# Minibinder variants against the YokE-like PH domain

Target, a YokE-like PH domain-containing protein from Bacillaceae: MNEHFIAVKPFEHQIECFCPDGDHSDEIMIKYGDIIEVSKERKYVIDHGWYGLVIINNYYSFYMSLDSLNQYFKKGTILSRLDIELKVNYLNFRIDQSLDEGDEVSFNYHTKFLKRLTDLKVELDNYIHYIEENQLI

Starting minibinder, the first template: GSDFEEALQDKKVLELIEELRQLVFAFRFFPDDDDDPDSAFSPVKRIFKKLATLSPSFKAVFTRFFRALLRILQ

Here is the predicted structure of the unmutated complex.
Amino acid sequence: MNEHFIAVKPFEHQIECFCPDGDHSDEIMIKYGDIIEVSKERKYVIDHGWYGLVIINNYYSFYMSLDSLNQYFKKGTILSRLDIELKVNYLNFRIDQSLDEGDEVSFNYHTKFLKRLTDLKVELDNYIHYIEENQLI
Amino acid sequence: GSDFEEALQDKKVLELIEELRQLVFAFRFFPDDDDDPDSAFSPVKRIFKKLATLSPSFKAVFTRFFRALLRILQ
Repeated sequence: MNEHFIAVKPFEHQIECFCPDGDHSDEIMIKYGDIIEVSKERKYVIDHGWYGLVIINNYYSFYMSLDSLNQYFKKGTILSRLDIELKVNYLNFRIDQSLDEGDEVSFNYHTKFLKRLTDLKVELDNYIHYIEENQLI
Repeated sequence: GSDFEEALQDKKVLELIEELRQLVFAFRFFPDDDDDPDSAFSPVKRIFKKLATLSPSFKAVFTRFFRALLRILQ
């Protein structure tokens, strides 16, 4: 199964072209809620390293360096399904703690983020389910 | 106080979450970056040692992570 990420911050990505007749890179805007699927296809580019084929929202695909993917991941710009599960668990813990302490500010803060992450999780899970069903058909 | 100790525990949890994110990413995308391939428990052992510094209530955050990690390693 391909790895899936969801964007939680908008960013622009420079799509590198290693064309023999010209170096003309394009930009793509990745928006909040966009799903980034990373296939198992790898391509080594001399002097630039390993690239993976990424698919945005099951529509647009291009090669992204694994170093770029790692940078977006390190910045917290994209989250994996596992990342969302970890953050949801943490937020539920903090919400429970805020209720035990009567801390309304903390409760409102963490509940707001939990709602956003839960919506993203549902979106990501629905995407993965859709892809799996269409591949079975 | 307990407020200071709680803030210290929360910081440890957030740092551990980030370390685990980075470790899983490296395992998925850079699998040949293992310094000791015979130490199959090395990433899990490091995670377990860091978890031991957390109070029981804060450890509950990672229960779902370990279940998800086991599915990934299958």

Every structure and every binding effect described here was computed, not measured.

## The E3 contact and the two binding helices

The first variant carried a single substitution, R28L, late in the binder's helix 1. R28 packed against the target's E3 and formed a salt bridge with it. The R28L variant was predicted to bind the target about as well as the template, which stayed in place. L28 still rested on E3 but could not pair with its charge. The modelled interface apparently did not depend on that salt bridge.

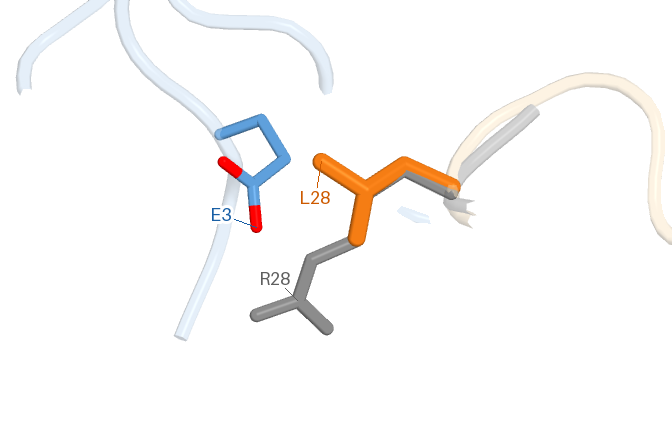
Close-up of R28L, with the old side chain in gray, the new one in orange and the target's E3 in blue. Only one of the repeated predictions is pictured each time, with dashes for its possible hydrogen bonds; the text follows the consensus of the predictions, so the two can differ.

The next variant combined D10S, R64M and I72A. D10, in helix 1, hydrogen-bonded to the target's Y90, packed on it, and formed a salt bridge with the target's R94. In helix 3, R64 lay against the target's N89 and I72 only grazed the target's L82. Here's what the trio was predicted to do to this binder: it lowered affinity, so the template was kept. The model gave no reliable placement for the new side chains. Serine is shorter than aspartate and may have reached Y90 and R94 poorly, but the three substitutions cannot be separated.

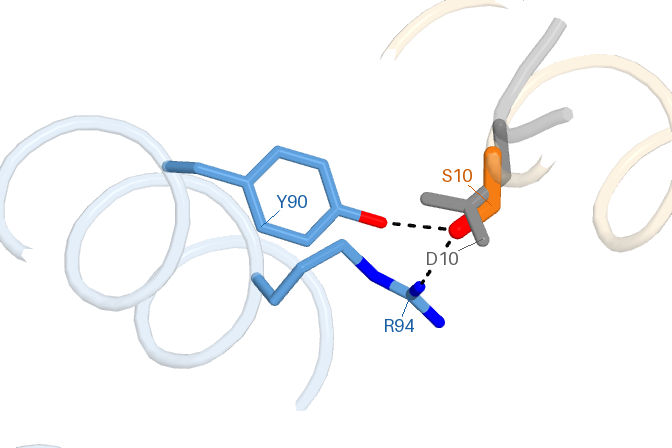
Close-up of D10S beside the target's Y90 and R94.

E18K, F25L and R28K, all in helix 1, were then tried together on the same template. E18 made slight contact with the target's K74. F25 filled a patch formed by the target's F5, L69, N70 and F73, and R28 held E3 as before. Model output for E18K, F25L and R28K: impaired binding to the target was predicted, and the variant was set aside. Its interface was not modelled reliably enough to read new contacts. Leucine is smaller than phenylalanine and lacks its ring, so F25L may have left that patch underfilled. E18K also placed a positive charge near K74.

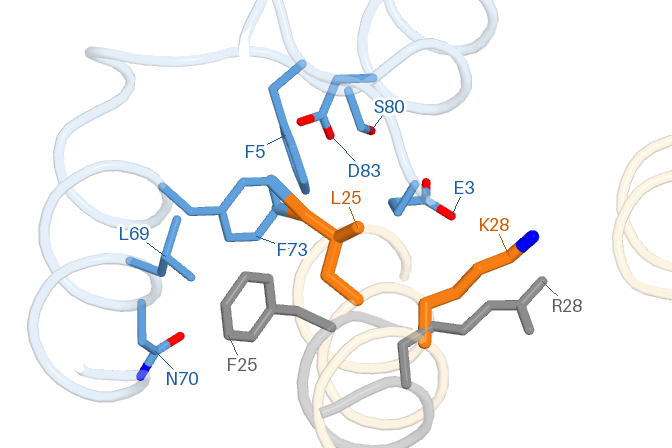
Close-up of F25L and R28K, with the target's E3, F5, L69, N70, F73, S80 and D83.

L14E and F58H formed the next pair. L14, in helix 1, packed on the target's Y90, while F58, in helix 3, packed on the target's F93. Honestly, the L14E and F58H mutant looked like a step backward in the predictions, and the template did not change. Neither new residue had a dependable modelled position. One possible reason is that E14 brought a second negative charge close to the binder's D10, which already paired with R94.

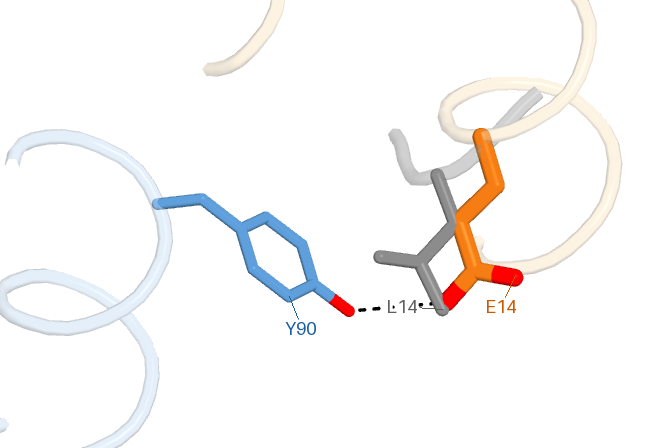
Close-up of L14E beside the target's Y90.

## Position 28 and the Y90, F93 and R94 surface

R28K was next tested alone. R28 still packed on the target's E3 and formed a salt bridge with it. The R28K variant was likely, by prediction, to bind the target more avidly than the template, and it became the new template. K28 kept both the packing and the salt bridge, so the listed contacts don't explain the gain. The result did suggest that R28K was not what hurt the earlier trio with E18K and F25L.

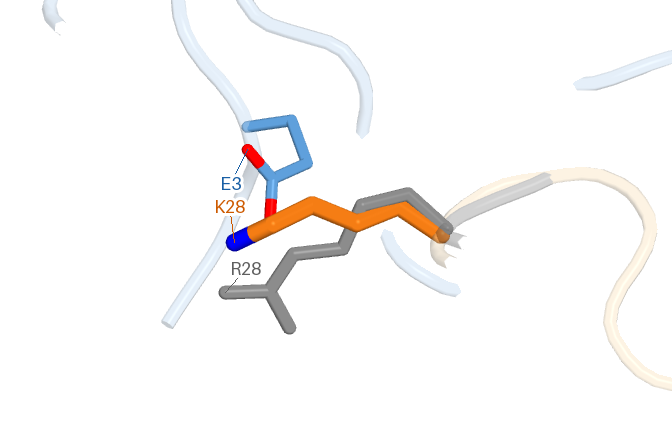
Close-up of R28K beside the target's E3.

On the K28 template, D10N, V61L and I72A were combined. D10 had its hydrogen bond and packing with Y90 and its salt bridge with R94. V61, in helix 3, made a backbone hydrogen bond to the target's N89 and packed on Y90 and F93, and I72 just reached L82. Here's what the trio was predicted to do to this binder: it raised affinity, and all three substitutions were carried forward. N10 gave up the salt bridge but still packed on R94. L61 covered N89, Y90 and F93, and A72 packed on L82. The larger apolar L61 may have filled its site better, though no single substitution can take the credit.

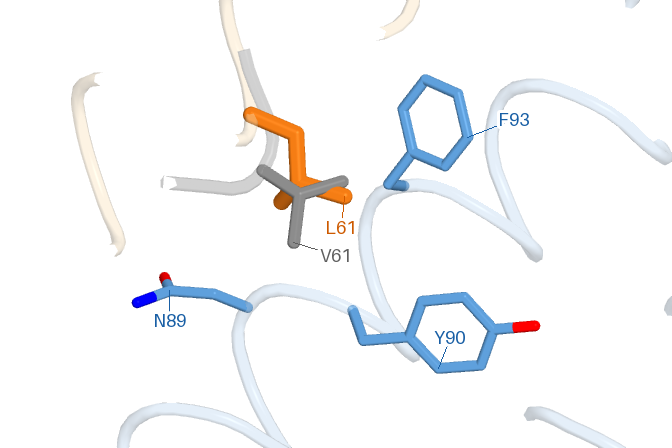
Close-up of V61L beside the target's N89, Y90 and F93.

L14E and F58H then returned on this newer template, now joined by L69A. L14 packed on Y90, F58 packed on F93, and L69, in helix 3, made marginal contact with L82. Model output for L14E, F58H and L69A: improved binding to the target was predicted, and the variant became the template. E14 packed on Y90, hydrogen-bonded to it and formed a salt bridge with R94. H58 stayed on F93, and A69 still only brushed L82. With N10 uncharged, E14 could pair with R94 without a negative neighbor at position 10. That may be why the outcome differed from the earlier pair, although L69A and the other template changes could also have contributed.

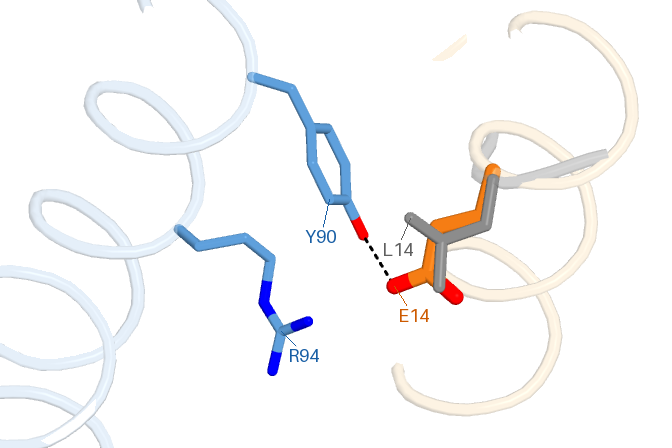
Close-up of L14E beside the target's Y90 and R94.

## The aromatic end of helix 1 and R21

Q22F, V24F and F30M came next. Q22 lay at the margin of the target's F73 and K74, V24 packed on L82, and F30, in the loop after helix 1, packed on the target's L66 and N70. Honestly, the Q22F, V24F and F30M mutant looked like a large step backward in the predictions, and it was dropped. F22 packed on F73 and K74, and F24 kept L82, but M30 had only a loose hold on L66 and N70. That weaker contact may have contributed, but the contacts don't account for so large a loss.

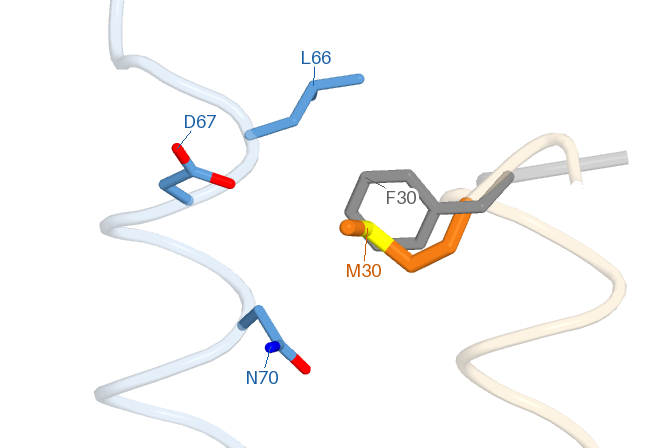
Close-up of F30M beside the target's L66, D67 and N70.

The following variant joined E14Q, F25M and F30M. E14 held Y90 and R94, F25 packed on F5, L69, N70 and F73, and F30 packed on L66 and N70. The variant was likely, by prediction, to bind the target far less avidly than the template, which was retained. The new side chains could not be placed with any certainty. Glutamine has no charge to pair with R94, and methionine has no aromatic ring, so the set removed several features at once.

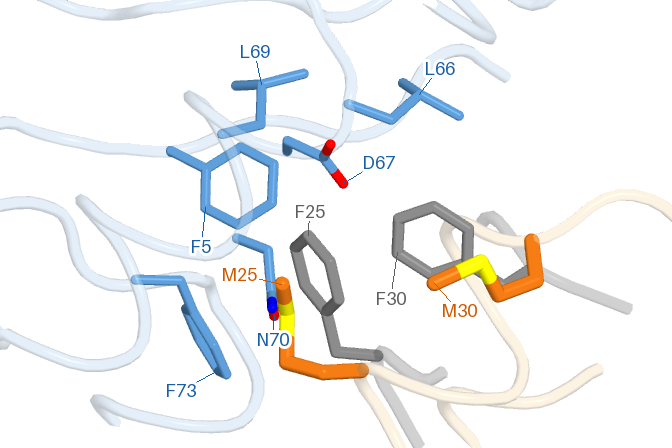
Close-up of F25M and F30M, with the target's F5, L66, D67, L69, N70 and F73.

R21F was paired with A72L. R21, in helix 1, hydrogen-bonded to the backbone of the target's F73, packed on F73 and D83, and formed a salt bridge with D83. A72 packed on L82. Here's what R21F and A72L were predicted to do to this binder: they lowered affinity sharply, and neither was kept. The model left both new contacts unresolved. Phenylalanine cannot replace arginine's charge beside D83, a likely part of the loss, though A72L may have added to it.

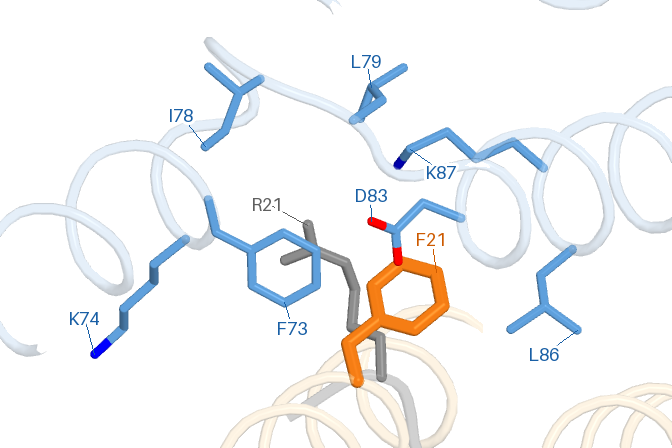
Close-up of R21F, with the target's F73, K74, I78, L79, D83, L86 and K87.

F30H was tested alone. F30 packed on the target's L66 and N70. Model output for F30H: impaired binding to the target was predicted, so F30 stayed. H30 kept only a faint contact with L66 and none with N70. Histidine is smaller and more polar than phenylalanine, which probably suited the apolar L66 less well.

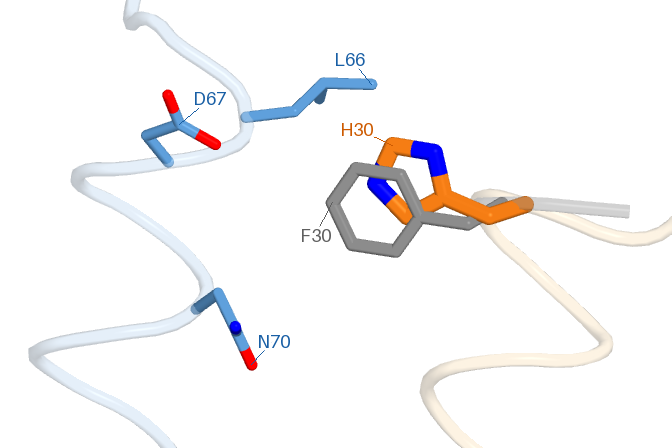
Close-up of F30H beside the target's L66, D67 and N70.

F29I was another lone substitution. F29, near the end of helix 1, packed on the target's E3, F5, V38 and L69. Honestly, the F29I mutant looked like a wash in the predictions, and the template was unchanged. I29 kept all four contacts, added L66, and made a backbone hydrogen bond to the target's R42. Isoleucine is also bulky and apolar, which may explain why it served equally well.

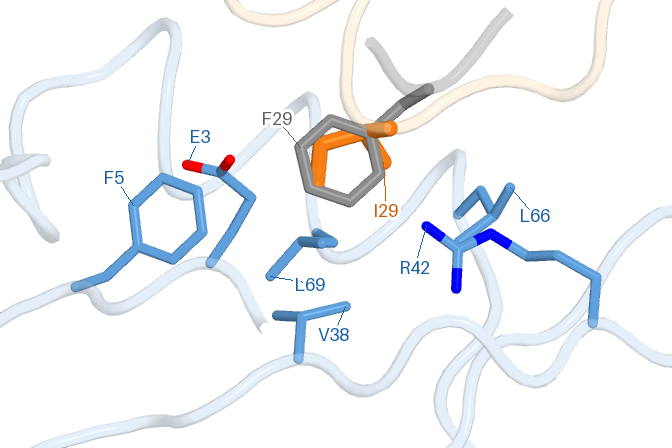
Close-up of F29I, with the target's E3, F5, V38, R42, L66 and L69.

## Helix 3 against L86, and helix 1 again

F65L and A68L changed two positions in helix 3. F65 packed on the target's L86, N89 and Y90, while A68 made slight contact with L82, E85 and L86. The variant was likely, by prediction, to bind the target more avidly than the template, and both leucines were carried forward. L65 kept L86 and N89 but lost Y90. L68 packed on E85, and the binder's L20 now packed on L86. The larger side chain at 68 may have helped, but the pair was never split.

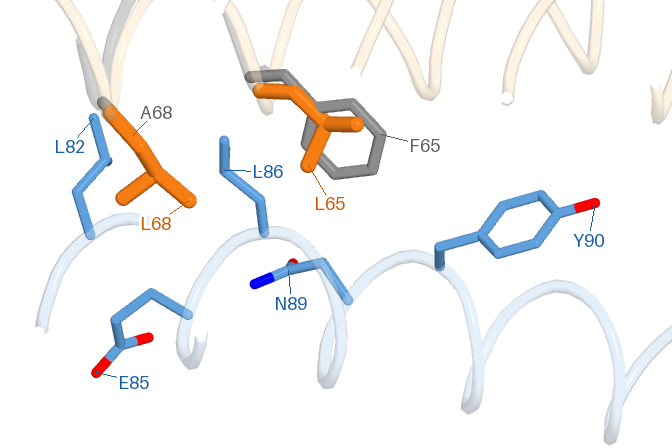
Close-up of F65L and A68L, with the target's L82, E85, L86, N89 and Y90.

E14L, R21M and S57F were then combined. E14 held Y90 and R94, R21 held F73 and D83, and S57, in helix 3, barely met F93. Here's what the trio was predicted to do to this binder: it lowered affinity sharply, and the template remained. L14 still packed on Y90, and M21 packed on F73, L82, D83 and L86, but F57 found no steady contact with the target. The loss of two salt bridges, to R94 and D83, is a plausible reason.

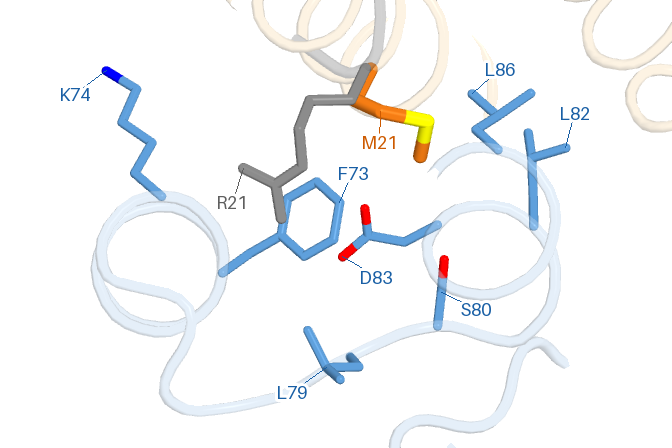
Close-up of R21M, with the target's F73, K74, L79, S80, L82, D83 and L86.

V13M, K28N and F29V followed. V13 packed on Y90, K28 packed on E3 and paired with its charge, and F29 packed on E3, F5, V38 and L69. Model output for V13M, K28N and F29V: essentially unaltered binding to the target was predicted, and none was adopted. M13 stayed on Y90. N28 only skimmed E3 and R42, while V29 packed on L66 and made a backbone hydrogen bond to R42. New contacts elsewhere, including the binder's P31 on the target's W50, may have offset the losses.

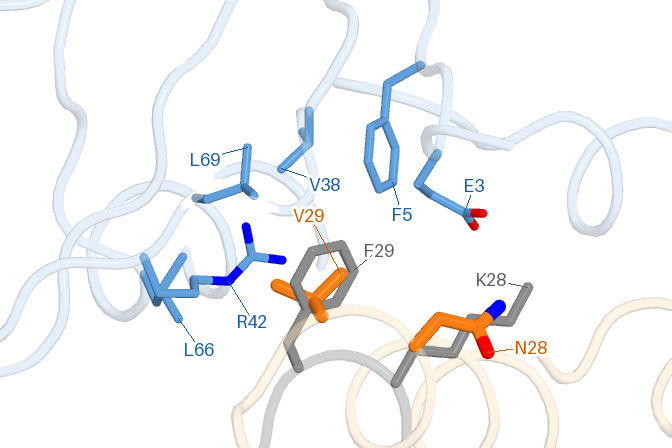
Close-up of F29V and K28N, with the target's E3, F5, V38, R42, L66 and L69.

F29I was tried again, now on the template with L65 and L68. F29 had the same four partners, E3, F5, V38 and L69. Honestly, the F29I mutant looked like a wash in the predictions here too, and F29 stayed. I29 again kept those contacts and added L66 and the backbone hydrogen bond to R42. As before, another bulky apolar side chain seemed to suit the site.

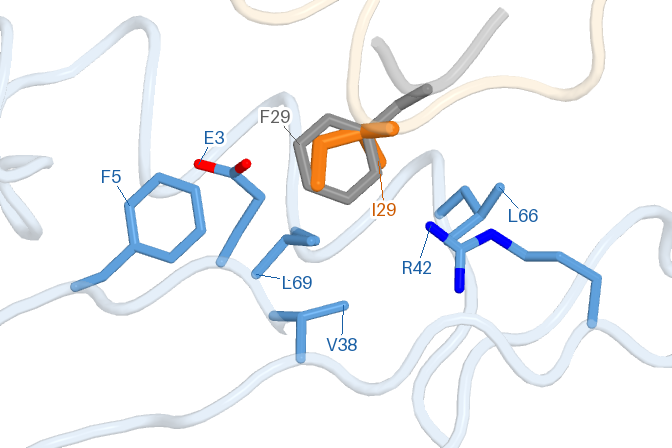
Close-up of F29I on the later template, with the target's E3, F5, V38, R42, L66 and L69.

F30V was combined with L61D. F30 packed on L66 and N70, and L61 packed on Y90 and F93. The variant was likely, by prediction, to bind the target far less avidly than the template, and it was not kept. V30 barely reached L66, and D61 touched F93 but no longer Y90. A charged side chain probably fitted poorly beside those aromatic rings, while valine was smaller than the phenylalanine it replaced.

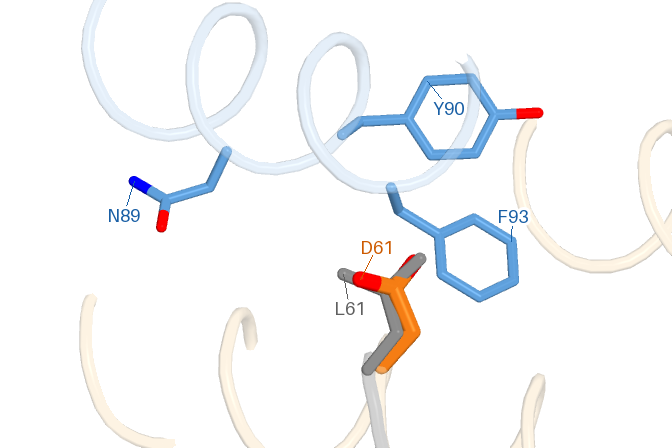
Close-up of L61D beside the target's N89, Y90 and F93.

The best design overall was therefore the template set by F65L and A68L, which also carried R28K, D10N, V61L, I72A, L14E, F58H and L69A. It was predicted to bind far better than the starting minibinder.

Final design: GSDFEEALQNKKVEELIEELRQLVFAFKFFPDDDDDPDSAFSPVKRIFKKLATLSPSHKALFTRLFRLALRALQ

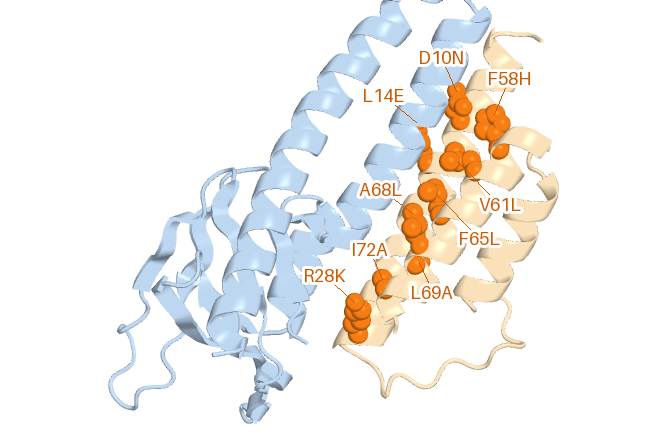
The whole final complex, with the target in pale blue, the binder in pale orange and the side chains that differ from the start as orange spheres.

## What this target wants from a binder

The predictions favor an aromatic side chain at binder position 30, against the target's L66 and N70. Histidine alone weakened the design, and methionine and valine appeared only in much weaker combinations. Phenylalanine also looks preferable at 25, facing F5, L69, N70 and F73, although leucine and methionine were tested there only alongside other changes. Position 29 is more forgiving: isoleucine matched phenylalanine twice.

Arginine at 21 is worth keeping for F73 and D83, since both uncharged replacements came with large predicted losses, though never alone. Near Y90 and R94, the favored arrangement is asparagine at 10 with glutamate at 14. Glutamate at 14 did poorly while aspartate was still at 10, so the two positions are best considered together. At 28, lysine was predicted to be better than arginine, yet leucine matched arginine, so a charge facing E3 seems helpful at most.

On helix 3, the predictions favor leucine at 61, 65 and 68, along Y90, F93, L86, N89 and E85, with the caveat that each arrived in a group. Aspartate at 61 is best avoided. The evidence at 58, 69 and 72 is too entangled with other changes to support a firm rule.